Side-chain replacements in a minibinder against a CheX-like protein

The target was a chemotaxis phosphatase CheX-like domain-containing protein from Gammaproteobacteria.

Target sequence: MRNDILVPFVNETIAALESMANLKGESDILTYRDPLDVFIFKGFAVCIAAKTSSGISGKIVMNYDNQTAVAIGNRILTKMLGSFEGATELNDMVRDALAEFSNTAVGLATRHISEARHKIIFGAPVYLLNKEDCEFLLAGVKQIMTIPVDVKNIGRFYFSFLLQSNGE

Starting binder sequence: SEQKIKNLLKVASEALDDLESVLDNNRDPVNISGYSFKFKPAAKLIAEELANSPGKYPKLEAEFIALKKRFAALEERIKQ

Backbone model:
């Protein structure tokens, strides 16, 4: 597995929790190979395509239950706007905040570029709004690696890397 | 309320100032994305407040329209 893809992205996401939301995130860097049929949509997800110059490609999926998504999104919006009454359910403003949060993590993780021999290219975040969207992503996936992130006083969300091509 | 609209207009205006500064200097794509995003939720809330009070704040509405035009111009600069 290419920990040089998923782990930097997770680390920059934890940094973005602090800078964008004043939230403390923690993660074990132990990754698990999940069975292909265990990937479970929890309410909201952001999908980010990832490719390397060596031909490894797949998707990074940041998967949230609704309560955790709303809580994180509200904190991002409160910090950005100075004050914010808070959403009580998942809405477009919360989804957009989480998408920008993911885009920030992508941009910062891109600085973790391998030296001369290859480059990691991340795509723009795309929403996954239901189980069908997630099931469509699983077509052609060969391996799933997952790292949970605990957000202090908020909840847990999950980073999964859905490997589609290993470049061989 | 009028003060809520004024506060949001300030947030939106500062986001565009920062976006323009990044475009003028280093074109850092993370900052371009972040400042563009900062404008959007502020603009959405301003539009909602104005829609709830139609015609009550014509000067603030004119200011909002000008900010939207400014953002559109900055979006064109991003493409360059």
């Amino acid at each position: 597995m290419r920990n040089d893809i998923l782990v930097p992205f997770v680390n920059e996401t934890i940094a973005a929790l602090e800078s964008m939301a004043n939230l403390k995130g923690e993660s074990d860097i132990l990754t698990y190979r999940d069975p292909l049929d265990v990937f479970i949509f929890k309410g909201f997800a952001v999908c980010i395509a990832a490719k390397t110059s060596s031909g490894i490609s797949g998707k990074i999926v940041m998967n949230y239950d609704n309560q955790t998504a709303v809580a994180i999104g509200n904190r991002i919006l409160t910090k950005m706007l100075g004050s914010f009454e808070g959403a009580t359910e998942l809405n477009d403003m919360v989804r957009d905040a989480l998408a920008e949060f993911s885009n920030t993590a992508v941009g910062l993780a891109t600085r973790h570029i391998s030296e001369a021999r290859h480059k990691i290219i991340f795509g723009a975040p795309v929403y996954l709004l239901n189980k069908e969207d997630c099931e469509f992503l699983l077509a052609g996936v060969k391996q799933i690696m997952t790292i949970p992130v605990d957000v202090k006083n908020i909840g847990r969300f999950y980073f999964s890397f859905l490997l589609q091509s290993n470049g061989e | 309320s009028e003060q809520k609209i004024k506060n949001l207009l300030k947030v939106a205006s500062e986001a565009l100032d920062d976006l323009e500064s990044v475009l003028d200097n280093n074109r850092d794509p993370v900052n371009i994305s972040g400042y563009s995003f900062k404008f959007k939720p502020a603009a959405k809330l301003i539009a909602e407040e104005l829609a709830n009070s139609p015609g009550k704040y014509p000067k603030l509405e004119a200011e909002f329209i000008a900010l939207k035009k400014r953002f559109a111009a900055l979006e064109e600069r991003i493409k360059q």

All structures and outcomes described here were predicted computationally, and none was measured in an experiment.

The first variant carried Phe37Tyr, in helix 2 of the binder, and predicted affinity fell sharply. Phe37 had packed against Met80, Asp96, Ala97 and Glu100 of the target, whereas the tyrosine variant could not be placed with confidence. The side chains differ only by a hydroxyl, which suggests that the site lacked either room or a hydrogen-bonding partner for it. The starting design remained the parent sequence.

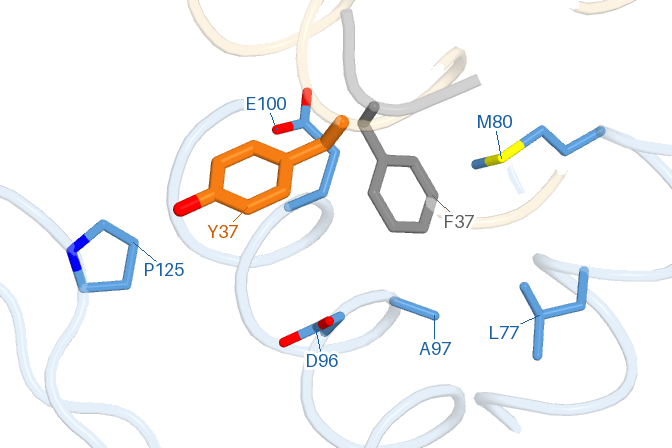
Phe37Tyr, with the old side chain in gray, the new one in orange, and target residues including Met80, Asp96, Ala97 and Glu100 in blue. In every panel, a dashed line is a polar contact in that particular model; some don't hold up in repeat predictions, and the text doesn't count them.

Lys44Tyr, farther along helix 2, was predicted to be neutral. Both side chains lay against the target's Met93, so the hydrocarbon stem of lysine and an aromatic ring apparently served about equally well. The replacement was not kept.

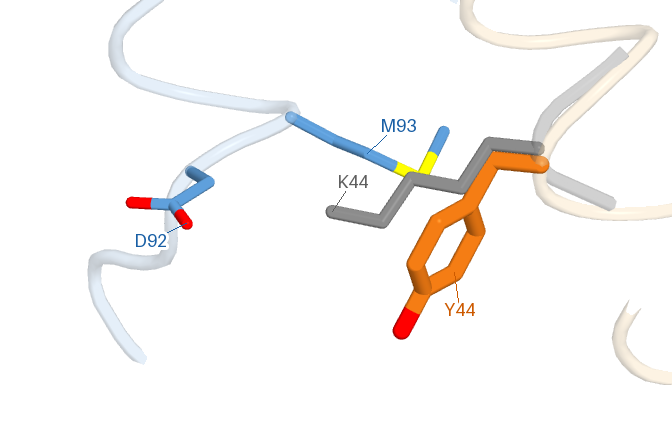
Lys44Tyr beside target residues Asp92 and Met93.

Ser33Lys/Ala42Val scored far below the parent sequence and gave no reliable binding geometry. In the parent, Ser33 had hydrogen-bonded to the target's Glu100 and Asn103, while Ala42 only grazed its Leu81. A long lysine may have been unable to reproduce the short serine bonds, or the branched valine may have crowded its surroundings. This variant could not separate the two effects.

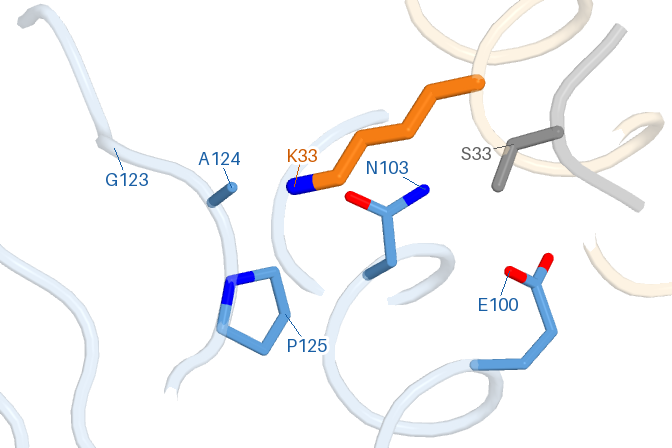
Ser33Lys overlaid on the parent pose, near target residues Glu100, Asn103 and Pro125.

With Val30Asn/Ala42Leu, predicted binding was much weaker, and no convincing complex emerged. The binder's Val30 had rested on target Gly107, where the absence of a side chain lets a nonpolar group approach the helix closely. Asparagine put a polar amide there while leucine added bulk at position 42, and either could have caused the loss.

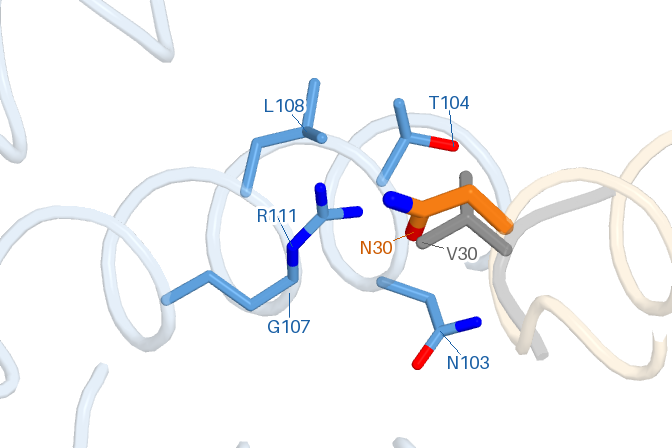
Val30Asn among target residues Thr104, Gly107, Leu108 and Arg111.

The adjacent replacements Phe37Met/Lys38Leu were predicted to be strongly deleterious. Both original residues had touched the target's Met80, and without them the binder's placement became uncertain. Methionine is nonpolar but lacks a rigid, flat ring, and leucine has neither the reach nor the charge of lysine. Hydrophobic character alone was evidently insufficient for this pair.

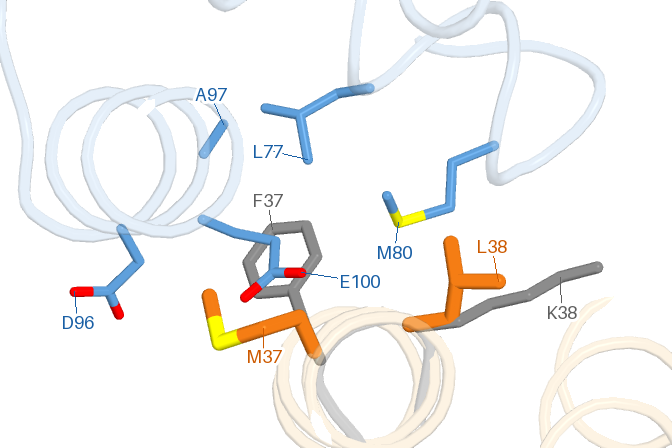
Phe37Met/Lys38Leu overlaid on the parent pose, with target residues Met80, Asp96, Ala97 and Glu100.

Phe37Leu/Pro41Phe came next, and predicted affinity rose. Leu37 held on to target Asp96 and Glu100 but gave up Met80 and Ala97. One helical turn away, Pro41 had packed only on target Leu77, whereas Phe41 also reached Met80, Leu81, Met93, Asp96 and Ala97. Elsewhere, the binder's Lys4 gained a salt bridge to target Glu85, and its Val30 met target Thr104. Removing proline, which cannot donate a backbone hydrogen bond, may have steadied helix 2, although neither replacement was tested alone here. This variant became the parent sequence.

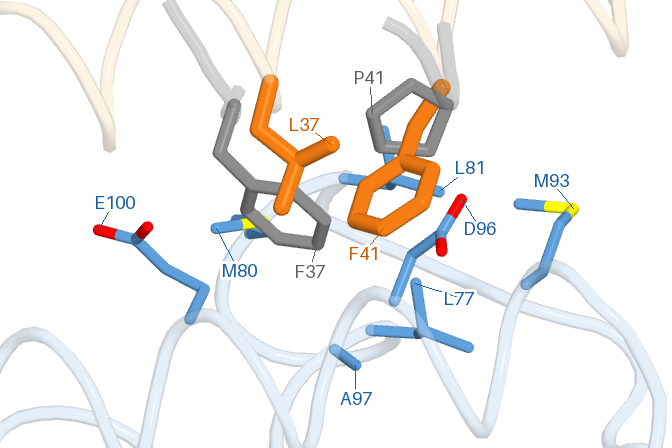
Phe37Leu/Pro41Phe with target residues Leu77, Met80, Leu81, Met93, Asp96, Ala97 and Glu100.

Phe41Val scored below the new parent sequence. Valine retained Leu77, Leu81 and Met93 of the target but lost Met80, Asp96 and Ala97, and the binder's Val30 came away from target Thr104. Because valine branches close to the backbone and is a poor helix former, it may have surrendered the ring's packing without offering anything in return.

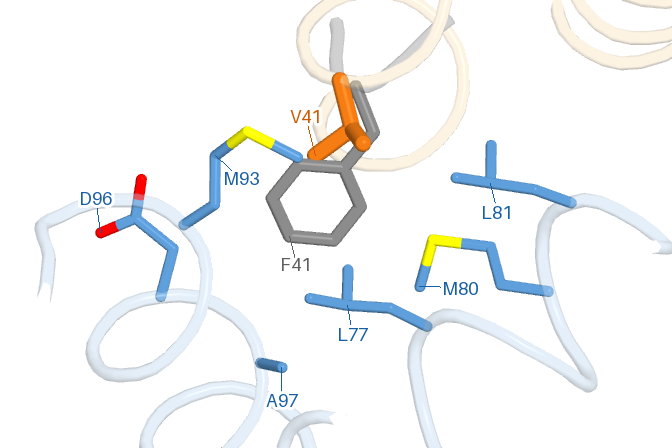
Phe41Val with target residues Leu77, Met80, Leu81 and Met93.

Leu37Lys was predicted to diminish binding greatly. Leucine had lain against the target's Asp96 and Glu100, acidic residues that might seem natural partners for lysine, yet the variant found no well-defined position on the target. The site probably called for nonpolar packing against the carbon atoms of those residues, where burying a charge would be costly.

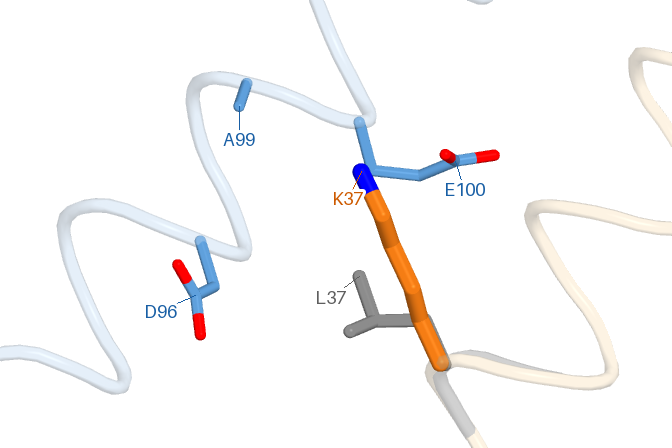
Leu37Lys overlaid on the parent pose, beside target residues Asp96, Ala99 and Glu100.

For Leu37Ala/Phe41Val, predicted affinity fell steeply, and the complex could no longer be modelled reliably. Phe41Val alone had been less damaging and had left the binder in place, so the further loss pointed to Leu37Ala. A methyl group was probably too short to replace leucine against target Asp96 and Glu100.

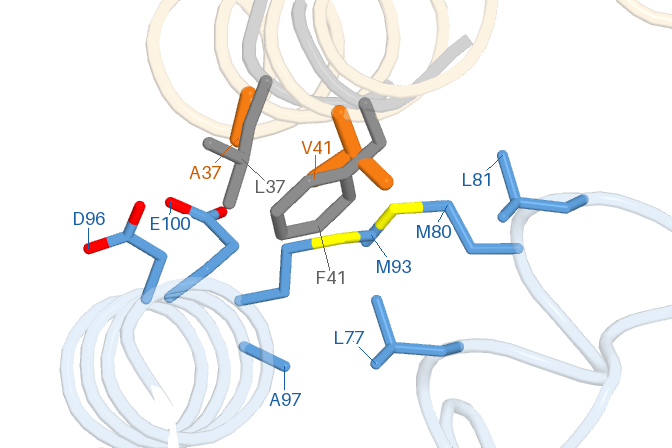
Leu37Ala/Phe41Val with target residues Leu77, Met80, Leu81, Met93, Asp96 and Glu100.

Lys4Ile/Phe41Leu, which altered helices 1 and 2 together, gave weaker predicted binding. Isoleucine could not form the salt bridge to target Glu85 and made no lasting contact of its own. Leu41 kept only target Leu81 and Met93 from the patch that phenylalanine had covered. Since a charge pair and some packing disappeared together, the cost of each was unresolved.

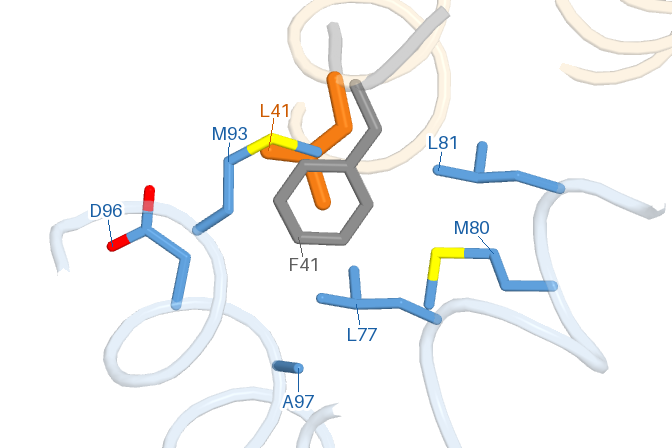
Phe41Leu with target residues Leu77, Met80, Leu81 and Met93.

Val30Lys/Leu37Asp scored far below the parent sequence, with no dependable arrangement of the two chains. Lysine brought a charge to the spot where valine had packed on target Thr104 and Gly107. Aspartate placed a carboxylate where leucine had met the target's acidic Asp96 and Glu100. Charge burial and repulsion were both plausible causes.

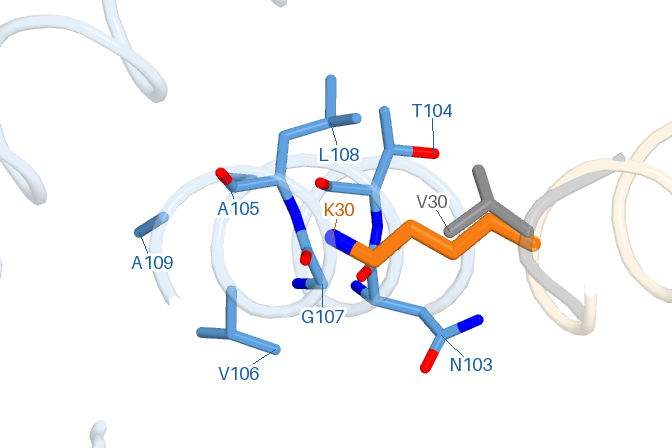
Val30Lys overlaid on the parent pose, near target residues Thr104, Gly107 and Leu108.

The single replacement Leu37His was predicted to be highly deleterious. The packing on target Asp96 and Glu100 gave way to an uncertain placement of the whole binder. Histidine offers a flat ring, but its nitrogens need hydrogen-bonding partners, and that polarity probably suited the site poorly.

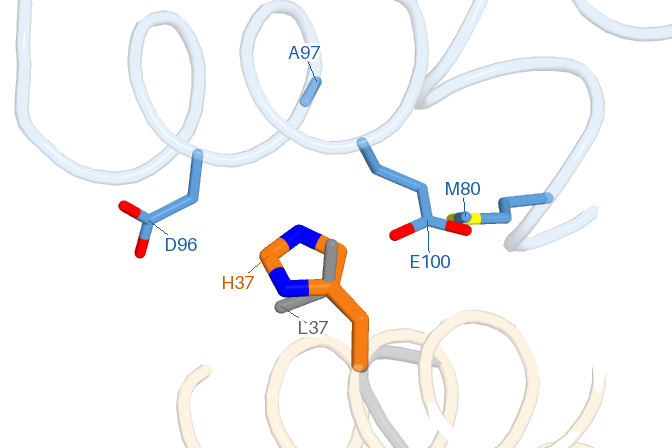
Leu37His overlaid on the parent pose, with target residues Met80, Asp96, Ala97 and Glu100.

When Ser33Arg was introduced, predicted affinity fell. Arginine lay along the target's Asn103 and Pro125 but did not reproduce the serine's hydrogen bonds to Glu100 and Asn103. The backbone hydrogen bond from binder Gly34 to target Glu100 also vanished, as did the contact of binder Val30 with target Thr104. A small residue at position 33 apparently let this end of helix 2 sit close to the target.

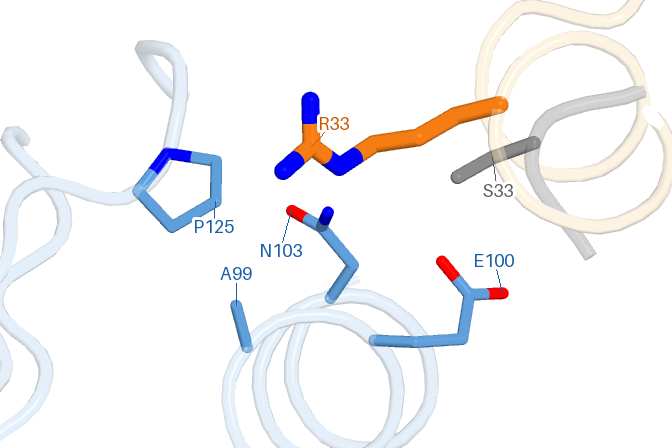
Ser33Arg among target residues Ala99, Glu100, Asn103 and Pro125.

Val11Ala, in helix 1, made predicted binding much weaker. Valine had packed against the target's Leu81, which the shorter alanine scarcely reached. The penalty was large for so small a change in contacts, suggesting that Val11 sealed an important hydrophobic edge or also supported the binder's own fold.

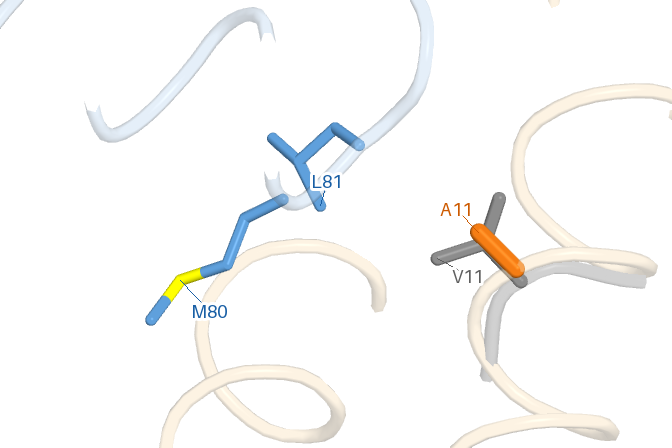
Val11Ala beside target residues Met80 and Leu81.

Ala42Leu, now tried alone, was predicted to diminish binding severely. Although alanine had only brushed target Leu81, the leucine variant could not be positioned with any certainty. Light contact therefore need not mean spare room. Crowding at position 42 would also fit the two earlier double variants that enlarged it, without clearing their other replacements.

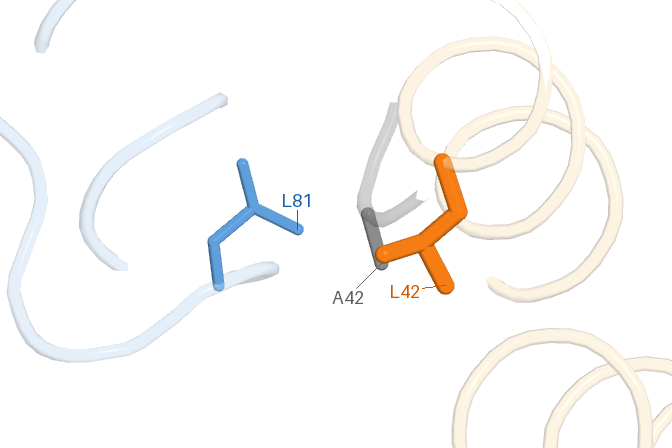
Ala42Leu beside target residue Leu81.

Phe41Ala was predicted to boost binding. Alanine touched only Leu81 out of the broad target patch that the ring had covered, while the binder's Leu37 gained a contact with target Met80. The extent of contact at position 41 thus did not explain the result. Alanine favors a helix far more than valine or proline does, and its small size may have let neighboring residues settle against the target. This variant, with Leu37 and Ala41, became the parent sequence.

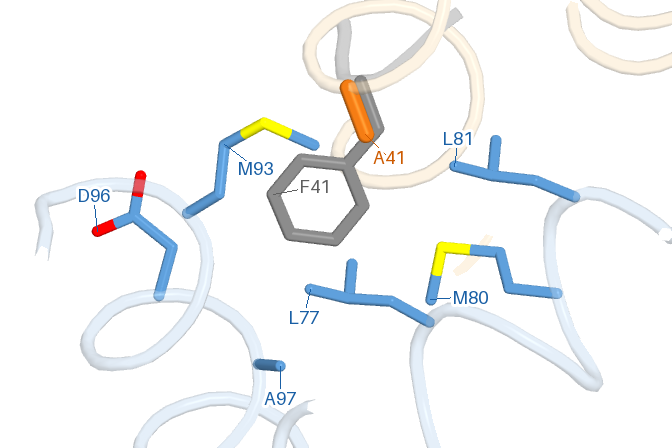
Phe41Ala with target residues Leu77, Met80, Leu81 and Met93.

Leu37Phe scored above that parent. The restored ring kept the contacts with target Met80, Asp96 and Glu100 and added Leu77 and Ala97, while the binder's Val30 gained packing on target Gly107 and Leu108. Phenylalanine seemed to fill the site more completely than leucine, reaching surface that the ring at position 41 had previously covered. The replacement was carried into the parent sequence.

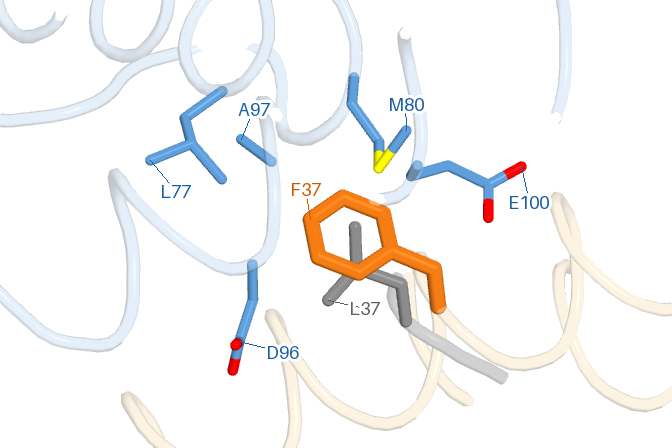
Leu37Phe with target residues Leu77, Met80, Asp96, Ala97 and Glu100.

With Phe37Asn, predicted affinity fell drastically, and no trustworthy complex was obtained. A short, polar amide presumably could not stand in for the ring against the target's nonpolar Leu77, Met80 and Ala97. Phe37 was retained.

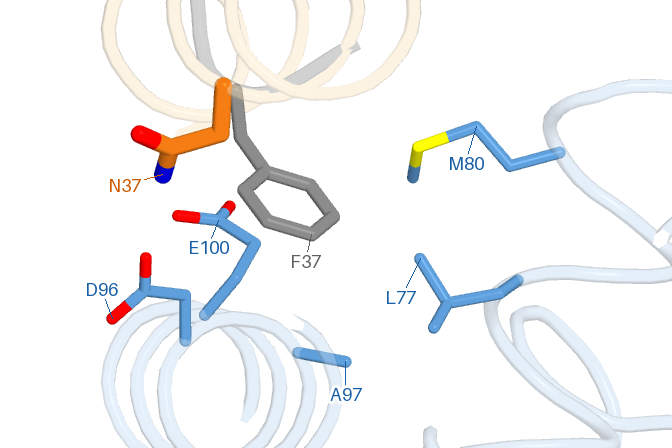
Phe37Asn overlaid on the parent pose, with target residues Leu77, Met80, Asp96, Ala97 and Glu100.

The best design overall was therefore the variant with Phe37 and Ala41. It scored far above the starting design, and its interface was predicted with confidence. Because position 37 had returned to its original residue, the whole gain came from one net replacement, Pro41Ala.

Final binder sequence: SEQKIKNLLKVASEALDDLESVLDNNRDPVNISGYSFKFKAAAKLIAEELANSPGKYPKLEAEFIALKKRFAALEERIKQ

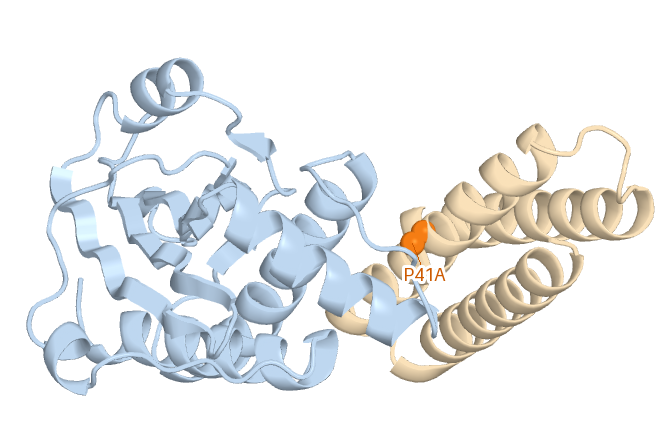
The final complex, with the target in pale blue, the binder in pale orange and the side chain changed by Pro41Ala as orange spheres.

Taken together, the predictions favored a binder that presented helix 2 to the target with phenylalanine at position 37, packed among target Leu77, Met80, Asp96, Ala97 and Glu100. Leucine was a workable second choice, but tyrosine, histidine, asparagine and lysine were each strongly disfavored, as were the double variants containing methionine, alanine or aspartate there. Binder positions 41 and 42 did best with alanine. At 41 it was preferred to proline and to larger residues that touched more of the target, and every variant that enlarged 42 fared badly.

Around this center, the predictions favored small Ser33 and Gly34 on the binder, both hydrogen-bonded to target Glu100 and the serine also to Asn103, and a nonpolar Val11 long enough to reach target Leu81. The binder's Val30 covered target Thr104, Gly107 and Leu108, although polar residues at 30 were tried only alongside other replacements. Binder Lys38 packed on target Met80, Leu45 on target Phe84 and Met93, and Lys44, where tyrosine was tolerated, on target Met93. Salt bridges from binder Lys4 to target Glu85 and from binder Asp28 to target Arg111 completed the modelled interface, though neither was tested in isolation. The features to avoid in the binder, by these predictions, were polarity at 37, proline at 41, bulk at 33 or 42, and a shortened side chain at 11.